A single aspartate gives this site its character. It is the only acidic side chain on a surface built largely from aromatic, aliphatic and amide residues, with two lysines at its edges. The target is an amidase domain-containing protein from Peribacillus, possibly one domain of a longer protein. The binder is a 92-residue minibinder whose two long helices supply most of the side chains discussed here. Structures and outcomes alike were computed; the changes in binding are predictions, and none was measured.

Target sequence: SRNSFQYQSQNNDCTNFVSQILFAGGKSKKKPSPVPASTSNTKYWYSYMNNDGKVPTFKKSTSWINVSDFYAFWSKTQSTKASTSKKTLISYAKVGDVIQFKKDSATRYSHSMFVYEKSDGTLYLSGHTSNYLKKNFKNIDKKWVKYRVIKF

Starting binder sequence: EEEEEEEEDDDDDDESLSSKIERIIEKVLKKARKVIKQMRKQVLEEDDEHGPSPSSDTLSKLQYIALAILAAMLIDLLEQLLRELLQEREEQ

Modelled complex:
């Protein structure tokens, strides 16, 4: 439980960061009424501060923080493309798009990053790392073998 | 030049919540300054590459993206602080 909570927080930080960028960039939340602490229903996408406790926490849909549920929410309205070819996706993506990543040994995508620059024949990505900027898509870790772009 | 050696703290057990918050705020401000510097450099370099002058719409889009990323950084660090506070209460 405790290890599961910390693991989920670390795995969810990348998609949470991307969701915060999209929200700050003007994308609208979708929420039920009333807003529950969380929901796995991927027709919703929200993050709200919960102030009814002693320490503020957040109410978040799983689509806000989870790689697969983020894709399930946004792929309903946004054009997407998946490929093992970086060249194909560099051509397809533009500034403002999101890229998700899958490891060779995995059945699910497990990482999300935001495209903040397209230049020099590549994409530069922002994500939940200590630097937050300047991840070059051509130079990502070889453990990532399949990618998908969600257009915004 | 070697400012990064002072990021390690040795006195964890007696540190007050106020001191932890001040350290986190200082780290946020340091990272925000790096982001702003990198975005400003990117804007200036694109002006040289894109011809005689960029439109005001282009500058606004780059500024908007930089502010969105900065806002996301600040919320991420706030959420990190909240997780630390919750973990401390569970240990008591």
């Amino acid at each position: 439980s405790r290890n599961s909570f910390q693991y989920q927080s670390q795995n969810n930080d990348c998609t949470n960061f991307v969701s915060q960028i999209l929200f700050a960039g003007g994308k609208s939340k979708k929420k039920p009424s009333p807003v529950p602490a969380s929901t796995s229903n991927t027709k919703y996408w929200y993050s709200y501060m919960n102030n009814d406790g002693k320490v503020p926490t957040f109410k978040k849909s799983t689509s806000w923080i989870n790689v697969s549920d983020f894709y399930a929410f946004w792929s309903k309205t946004q054009s997407t493309k998946a490929s093992t070819s970086k060249k194909t996706l560099i051509s397809y993506a533009k500034v403002g798009d999101v890229i998700q990543f899958k490891k060779d040994s995995a059945t699910r995508y497990s990482h999300s990053m935001f495209v903040y620059e397209k230049s020099d024949g590549t994409l530069y990505l922002s994500g939940h790392t200590s630097n937050y900027l300047k991840k070059n898509f051509k130079n990502i870790d070889k453990k990532w073998v399949k990618y998908r772009v969600i257009k915004f | 030049e070697e400012e990064e050696e002072e990021e390690e703290d040795d006195d964890d057990d007696d540190e007050s919540l106020s001191s932890k918050i001040e350290r986190i705020i200082e780290k946020v401000l340091k990272k925000a300054r790096k982001v702003i510097k990198q975005m400003r450099k990117q804007v200036l370099e694109e002006d040289d590459e894109h011809g005689p002058s960029p439109s005001s719409d282009t500058l606004s889009k780059l500024q908007y993206i930089a502010l969105a990323i900065l806002a996301a950084m600040l919320i991420d660090l706030l959420e990190q602080l909240l997780r630390e506070l919750l973990q401390e209460r569970e240990e008591q």

The aspartate is Asp13. Near it on the target's helices lie Asn16, Phe17, Gln20 and Ile21, followed by Phe23, Ala24 and Gly25. Strands contribute Met49, Phe58, Lys60, Phe114 and Tyr116, and loops add Asn50, Thr57, Val95, His128 and Tyr132. The starting binder had no reliable predicted placement on this surface, so its contacts cannot be named.

### Glu79 to Trp

This substitution, in the binder's second helix, exchanged an acidic side chain for a large aromatic one. What Glu79 touched was unknown. Glu79 to Trp appeared detrimental to predicted binding, and the parent sequence was kept. The new design also lacked a dependable placement, so no contact explains the loss.

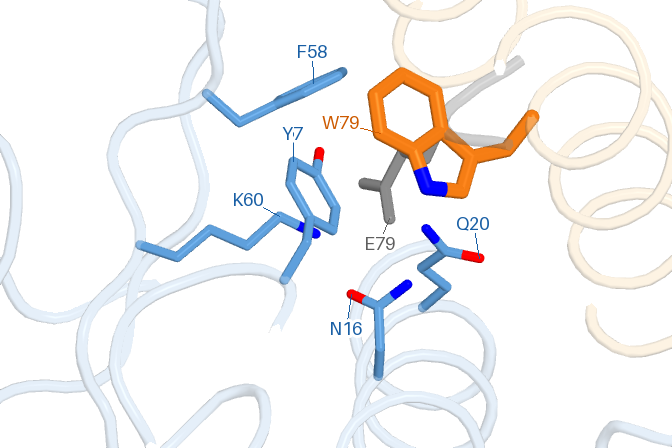
Close-up of Glu79 to Trp, with the old side chain gray, the new one orange and target residues Tyr7, Asn16, Gln20, Phe58 and Lys60 blue. Only one of the repeated predictions is pictured each time, with dashes for its possible hydrogen bonds; some don't hold up in repeat predictions, and the text doesn't count them.

### Ala72 to Glu, Leu86 to Lys

Both substitutions placed a charge on the second helix where a nonpolar side chain had been. The parent's contacts at these positions were still undefined. The predicted consequence of the pair was weakened binding, and the parent sequence stayed in place. Again no placement could be trusted; losing two nonpolar side chains may have mattered, but the design does not separate them.

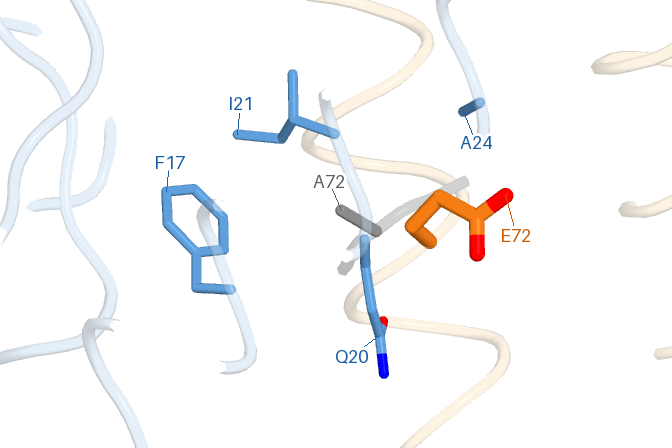
Close-up of Ala72 to Glu, with target residues Phe17, Gln20, Ile21 and Ala24.

### Tyr64 to Phe, Ala72 to Phe, Leu85 to Arg, Glu90 to Lys

Four positions of the second helix changed together: two gained phenylalanine and two gained a basic side chain. None had a known contact beforehand. Carrying all four, the binder was predicted to form a weaker interaction with the target than the parent sequence did, so none was retained. Without a reliable placement, the loss cannot be assigned to any one of them.

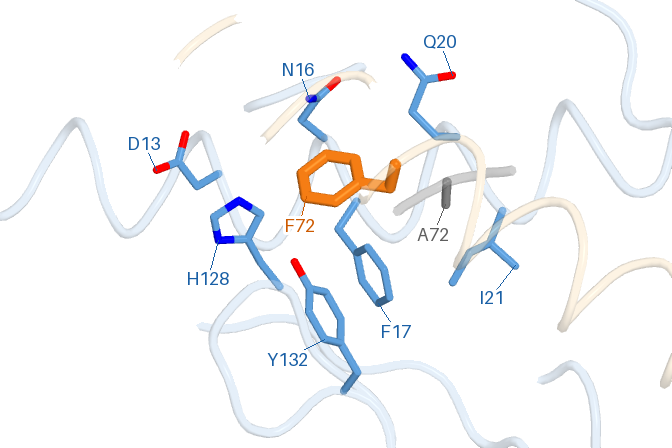
Close-up of Ala72 to Phe, with target residues Asp13, Asn16, Phe17, Gln20, Ile21, His128 and Tyr132.

### Ala72 to Lys, Glu90 to Arg

Here a small side chain became a long basic one, and an acid near the end of the helix became a base. Prior contacts were unknown. With both in place, the binder was predicted to underperform the parent sequence, which was carried forward unchanged. The contacts remained undefined and offer no explanation.

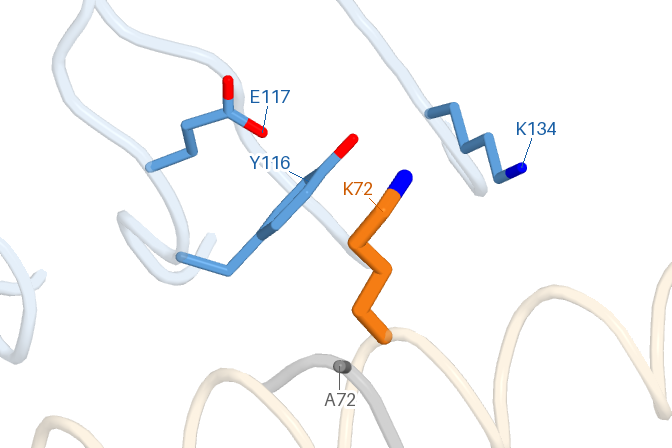
Close-up of Ala72 to Lys, with the old binder laid onto the new pose and target residues Tyr116, Glu117 and Lys134.

### Asp47 to Arg, Ile75 to Ala

Asp47 sat at the end of the first helix and Ile75 in the middle of the second; neither had a known contact. Together, Asp47 to Arg and Ile75 to Ala appeared strongly beneficial to predicted binding, and both entered the parent sequence. Arg47 made no lasting contact with the target, and Ala75 only grazed the target's Gln20. Such sparse contacts do not explain so large a gain, nor does the design show which substitution produced it.

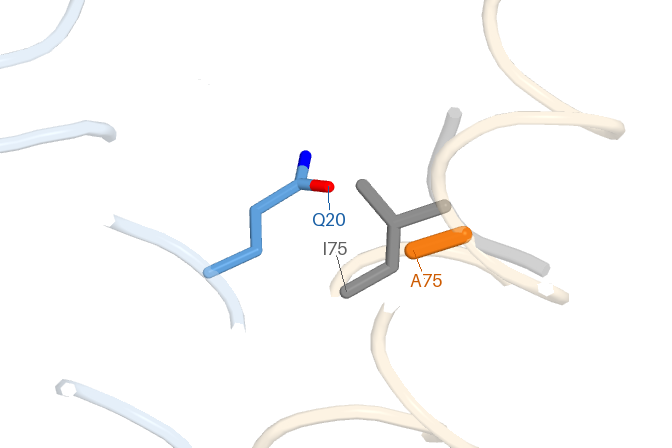
Close-up of Ile75 to Ala, with target residue Gln20.

### Ile69 to Val

With a placement now defined, Ile69 could be seen packing against the target's Ile21, Phe114 and Tyr116. The predicted consequence of Ile69 to Val was strengthened binding, and valine was kept. Val69 still packed against Ile21 and Phe114 but no longer against Tyr116. A smaller nonpolar side chain probably suits this greasy patch, though the contacts alone do not explain the gain.

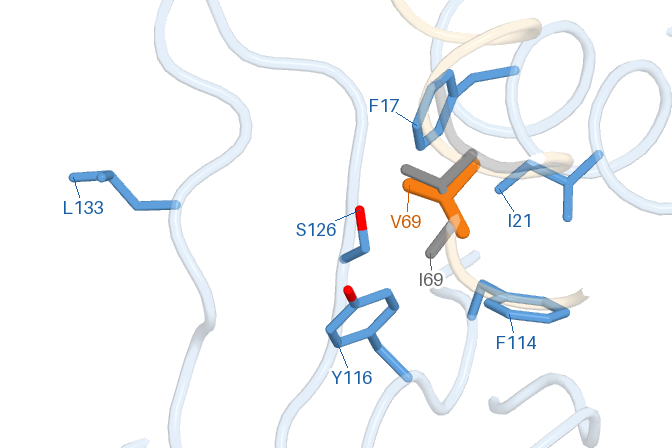
Close-up of Ile69 to Val, with target residues Phe17, Ile21, Phe114, Tyr116, Ser126 and Leu133.

### Ala68 to Met

One residue earlier, the binder's Ala68 packed against the target's Ala24. Carrying Ala68 to Met, the binder was predicted to form a far weaker interaction than the parent sequence, which therefore stood. The reliable placement was lost. The likely reason is size: methionine needs much more room than alanine where two small side chains had met.

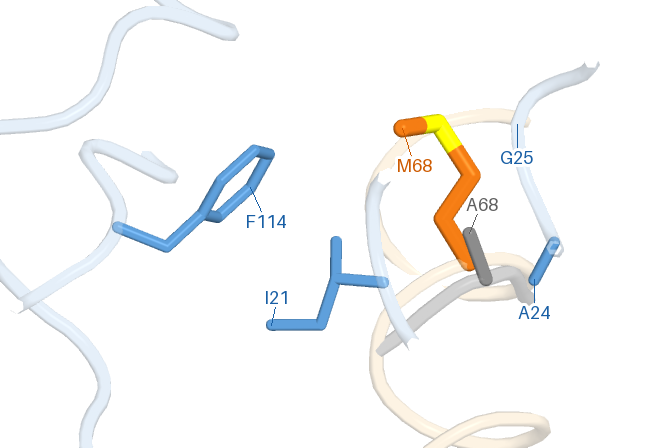
Close-up of Ala68 to Met, with target residues Ile21, Ala24, Gly25 and Phe114.

### Glu3 to Tyr, Arg23 to Phe, Ala32 to Trp, Glu79 to Leu

In the parent, Glu3 and Ala32 lightly touched the target's Phe23 and Ala24, while Arg23 packed against Met49. Glu79 hydrogen-bonded to Asn16 and formed a salt bridge with Lys60. With all four substitutions in place, the binder was predicted to fall far short of the parent sequence, and none was kept.

The binder shifted on the target. Tyr3, Phe23 and Trp32 found no lasting contact; Leu79 packed against Phe58, and the binder's Tyr64 gained Gly25. Glu22 lost its hydrogen bond to the backbone of Asn50 and its packing on Thr57 and Phe58. Leucine cannot replace a salt bridge to Lys60, which may have contributed, but the four effects are not separable.

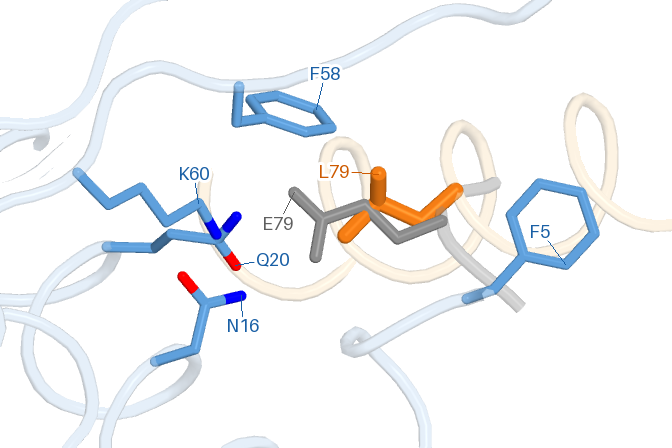
Close-up of Glu79 to Leu, with target residues Phe5, Asn16, Gln20, Phe58 and Lys60.

### Arg89 to Asn

Arg89, near the end of the binder's second helix, had no lasting contact with the target. Arg89 to Asn appeared detrimental to predicted binding, so arginine remained. Asn89 made no lasting contact either. The substitution removed a positive charge, but the contacts do not explain the loss.

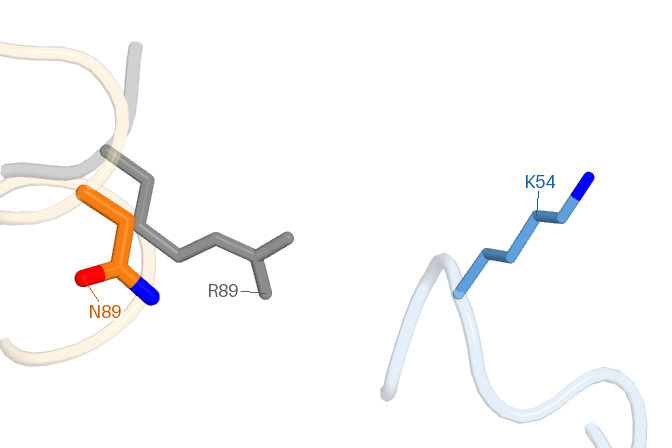
Close-up of Arg89 to Asn, with target residue Lys54.

### Ile65 to Met, Leu86 to Phe

Ile65 packed against the target's Val95, Phe114 and Tyr116, and Leu86 against Phe5. The predicted consequence of changing both was greatly weakened binding, and the parent sequence was retained. No dependable placement survived. Since both replacements were nonpolar, a poorer fit of shape or size is more likely than a loss of greasy character, but either could be responsible.

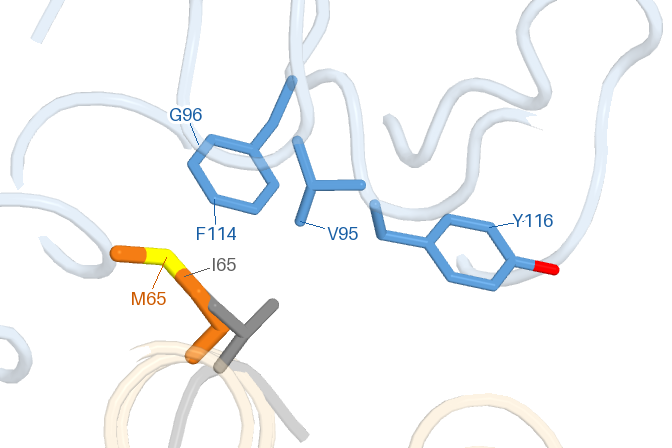
Close-up of Ile65 to Met, with target residues Val95, Gly96, Phe114 and Tyr116.

### Ile25 to Leu, Glu79 to Arg

Ile25, in the first helix, packed against the target's Phe58; Glu79 held its hydrogen bond to Asn16 and salt bridge with Lys60. Carrying both substitutions, the binder was predicted to form a much weaker interaction than the parent sequence, which was not altered.

Leu25 had no lasting contact, and Arg79 hydrogen-bonded to Gln20 instead. The binder's Met73 gained Leu133, but Glu22 lost Thr57 and its bond to the backbone of Asn50. Arginine carries the same charge as Lys60 and cannot form the former salt bridge, a plausible part of the loss that this pair does not isolate.

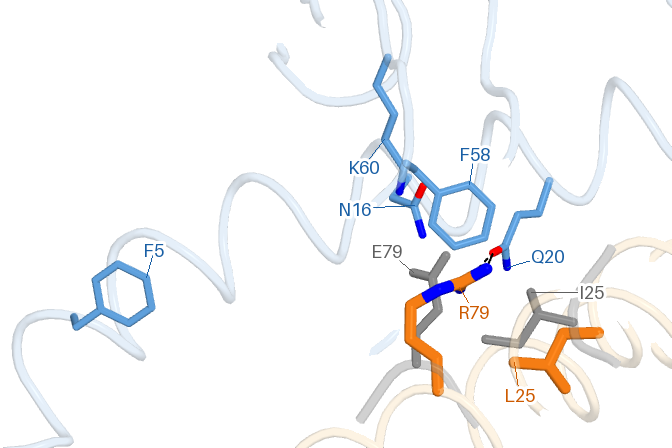
Close-up of Glu79 to Arg and Ile25 to Leu, with target residues Phe5, Asn16, Gln20, Phe58 and Lys60.

### Ala72 to Gln, Met73 to Leu

Ala72 packed against the target's Phe17, Gln20 and Ile21, and Met73 against Phe17 and Tyr132. With both replaced, the binder was predicted to underperform the parent sequence by a wide margin, and neither substitution was adopted. The placement was no longer reliable. Glutamine is larger and more polar than alanine, which may suit Phe17 and Ile21 poorly; the share due to Leu73 is unknown.

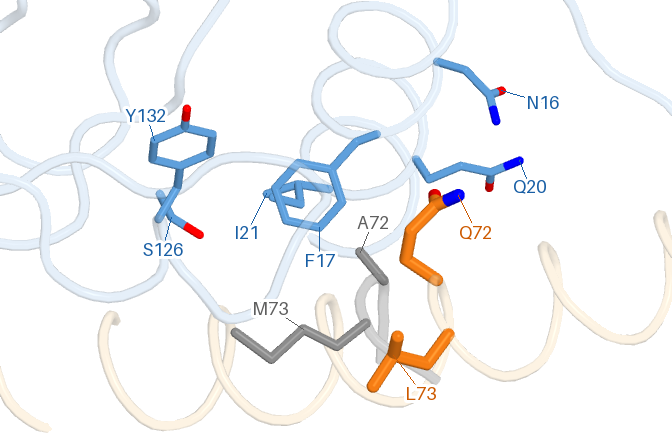
Close-up of Ala72 to Gln and Met73 to Leu, with target residues Asn16, Phe17, Gln20, Ile21, Ser126 and Tyr132.

### Ala71 to Tyr

Ala71 had no lasting contact with the target. Ala71 to Tyr appeared severely detrimental to predicted binding, and alanine was kept. Tyr71 did pack against the target's Phe23 and Ala24, but the binder shifted. Ile36 gained Ala24, Ala75 packed against Gln20 and Glu79 against Phe58, while Glu22 lost Met49, Thr57 and the backbone of Asn50. The bulk of tyrosine probably forced this exchange of contacts.

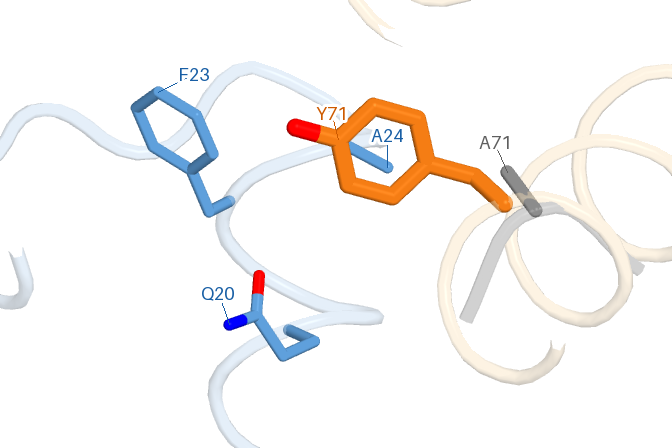
Close-up of Ala71 to Tyr, with target residues Gln20, Phe23 and Ala24.

### Glu3 to Pro, Glu26 to Asp, Asp76 to Asn, Leu86 to Val

Glu3 brushed the target's Phe23. Glu26 packed against Met49 and Phe58 and hydrogen-bonded to the backbone of Met49. Asp76 packed against Phe17 and Tyr132 and hydrogen-bonded to His128 and Tyr132; Leu86 packed against Phe5. The predicted consequence of the four substitutions was strengthened binding, and all entered the parent sequence.

Pro3 made no lasting contact, Asp26 kept only its packing on Met49, and Val86 lightly touched Thr57. Asn76 packed against Phe17 and hydrogen-bonded to the backbone of Asp13. Elsewhere, Glu79 gained Phe58 and Glu22 lost Thr57. Removing a negative charge close to Asp13 may have helped, but the gain belongs to the set.

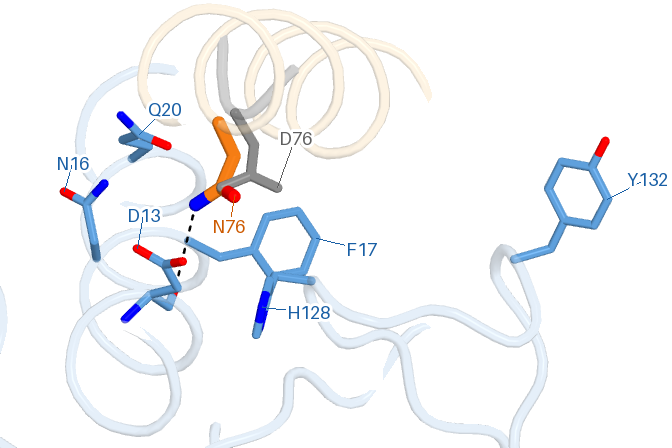
Close-up of Asp76 to Asn, with target residues Asp13, Asn16, Phe17, Gln20, His128 and Tyr132.

### Asp26 to Tyr, Ala75 to Asp, Asn76 to Met, Arg83 to Glu

In the new parent, Asp26 packed against the target's Met49, Ala75 grazed Gln20, and Asn76 held Phe17 and the backbone of Asp13. Arg83 formed a salt bridge with Asp13. Carrying all four substitutions, the binder was predicted to form a far weaker interaction than the parent sequence, which stayed as it was. No placement could be relied on. Glu83 would set like charge against Asp13, a likely contributor, though not one isolated here.

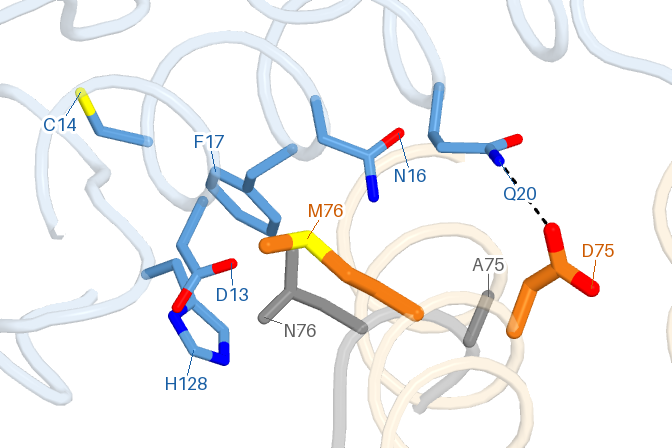
Close-up of Asn76 to Met and Ala75 to Asp, with target residues Asp13, Cys14, Asn16, Phe17, Gln20 and His128.

### Ala71 to Tyr, in the newer parent

The same substitution was made in the changed background, where Ala71 again lacked a lasting contact. With Tyr71 in place, the binder was predicted to underperform the parent sequence severely, so alanine remained. Tyr71 packed against the target's Ala24, Ile36 joined it there, and Ala75 packed against Gln20. In return, Glu22 and Ile25 lost Phe58, and Leu29 lost Gln20. Bulk at this position again seems the likeliest cause.

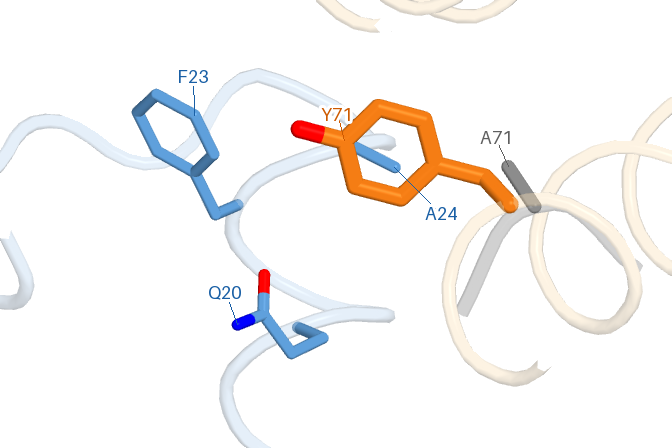
Close-up of Ala71 to Tyr in the newer parent, with target residues Gln20, Phe23 and Ala24.

### Asn76 to Met

Asn76 packed against the target's Phe17 and hydrogen-bonded to the backbone of Asp13. Taken alone, Asn76 to Met appeared inconsequential for predicted binding, and the parent sequence kept asparagine. Met76 packed against Asp13, Asn16, Phe17 and His128, while Glu79 lost Phe58. Broader packing may have compensated for the missing hydrogen bond.

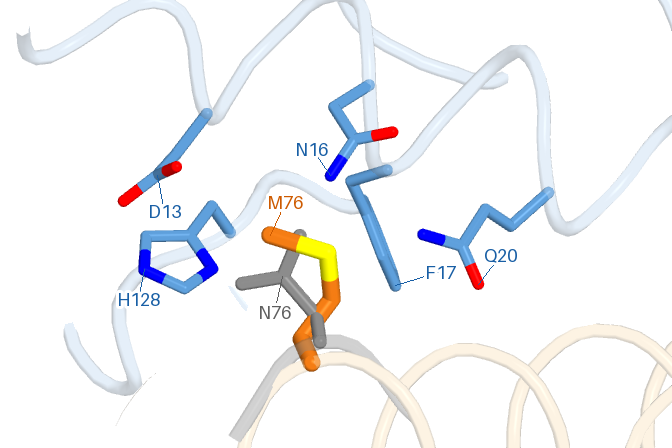
Close-up of Asn76 to Met, with target residues Asp13, Asn16, Phe17, Gln20 and His128.

### Glu22 to Ile

Glu22, in the binder's first helix, packed against the target's Met49, Asn50 and Phe58 and hydrogen-bonded to the backbone of Asn50. The predicted consequence of Glu22 to Ile was preserved binding, with no gain to carry forward. Ile22 packed against Met49, Pro56, Thr57 and Phe58. Nonpolar packing probably made up for the lost hydrogen bond.

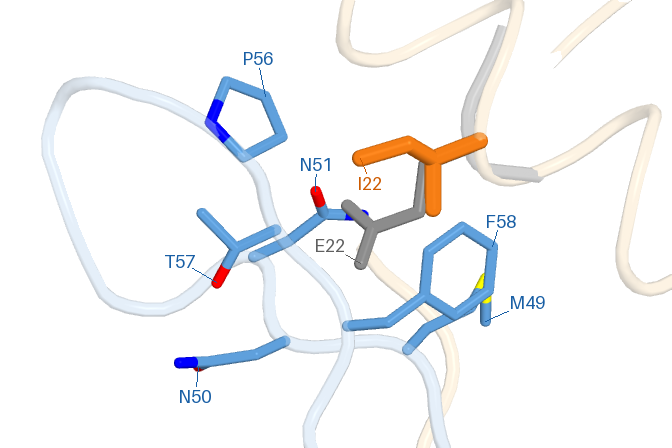
Close-up of Glu22 to Ile, with target residues Met49, Asn50, Asn51, Pro56, Thr57 and Phe58.

### The final sequence

The best design overall was the parent sequence established by the set Glu3 to Pro, Glu26 to Asp, Asp76 to Asn and Leu86 to Val. It also carried Asp47 to Arg, Ile75 to Ala and Ile69 to Val. Its predicted binding was far stronger than that of the starting binder, with a confidently predicted interface. Whether it binds in reality is unknown.

Final binder sequence: EEPEEEEEDDDDDDESLSSKIERIIDKVLKKARKVIKQMRKQVLEERDEHGPSPSSDTLSKLQYIALAVLAAMLANLLEQLLRELVQEREEQ

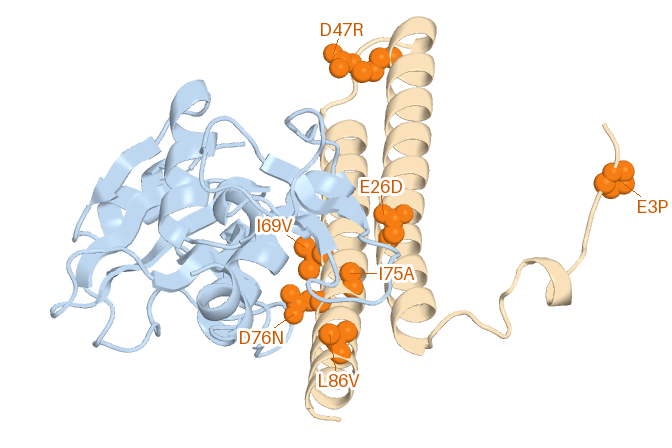
The whole final complex, with the target pale blue, the binder pale orange and the side chains that differ from the starting binder shown as orange spheres.

### What this target wants from a binder

The predictions favor a second helix with a small, nonpolar face. Ala68 and Ala72 lie against the target's Ala24 and its Phe17, Gln20 and Ile21. Methionine at 68 was clearly unfavorable by itself; every larger replacement at 72 also lost, though always in company. Position 71 should stay small, since tyrosine failed in two backgrounds despite gaining contacts. Ile65 and Val69 supply compact nonpolar packing on Phe114 and Tyr116, and valine at 69 was favored on its own.

Charge should complement the target. Arg83 pairs with Asp13, and Glu79 pairs with Lys60 while hydrogen-bonding to Asn16 and Gln20. Replacing Glu79 was unfavorable each time, but only tryptophan was tried alone, before the contacts were defined. Reversing charge at 83 is best avoided, although that evidence comes from a combined design.

Other positions are more tolerant. Asparagine and methionine at 76 were predicted to serve equally well, as were glutamate and isoleucine at 22. In the first helix, Arg33 and Arg40 hydrogen-bond to the target's backbone around Phe23 to Lys27, and Leu29 packs on Gln20 and Phe23; these residues were never varied, so their importance is inferred from contacts alone. Finally, Arg89 merits keeping even though no contact explains why.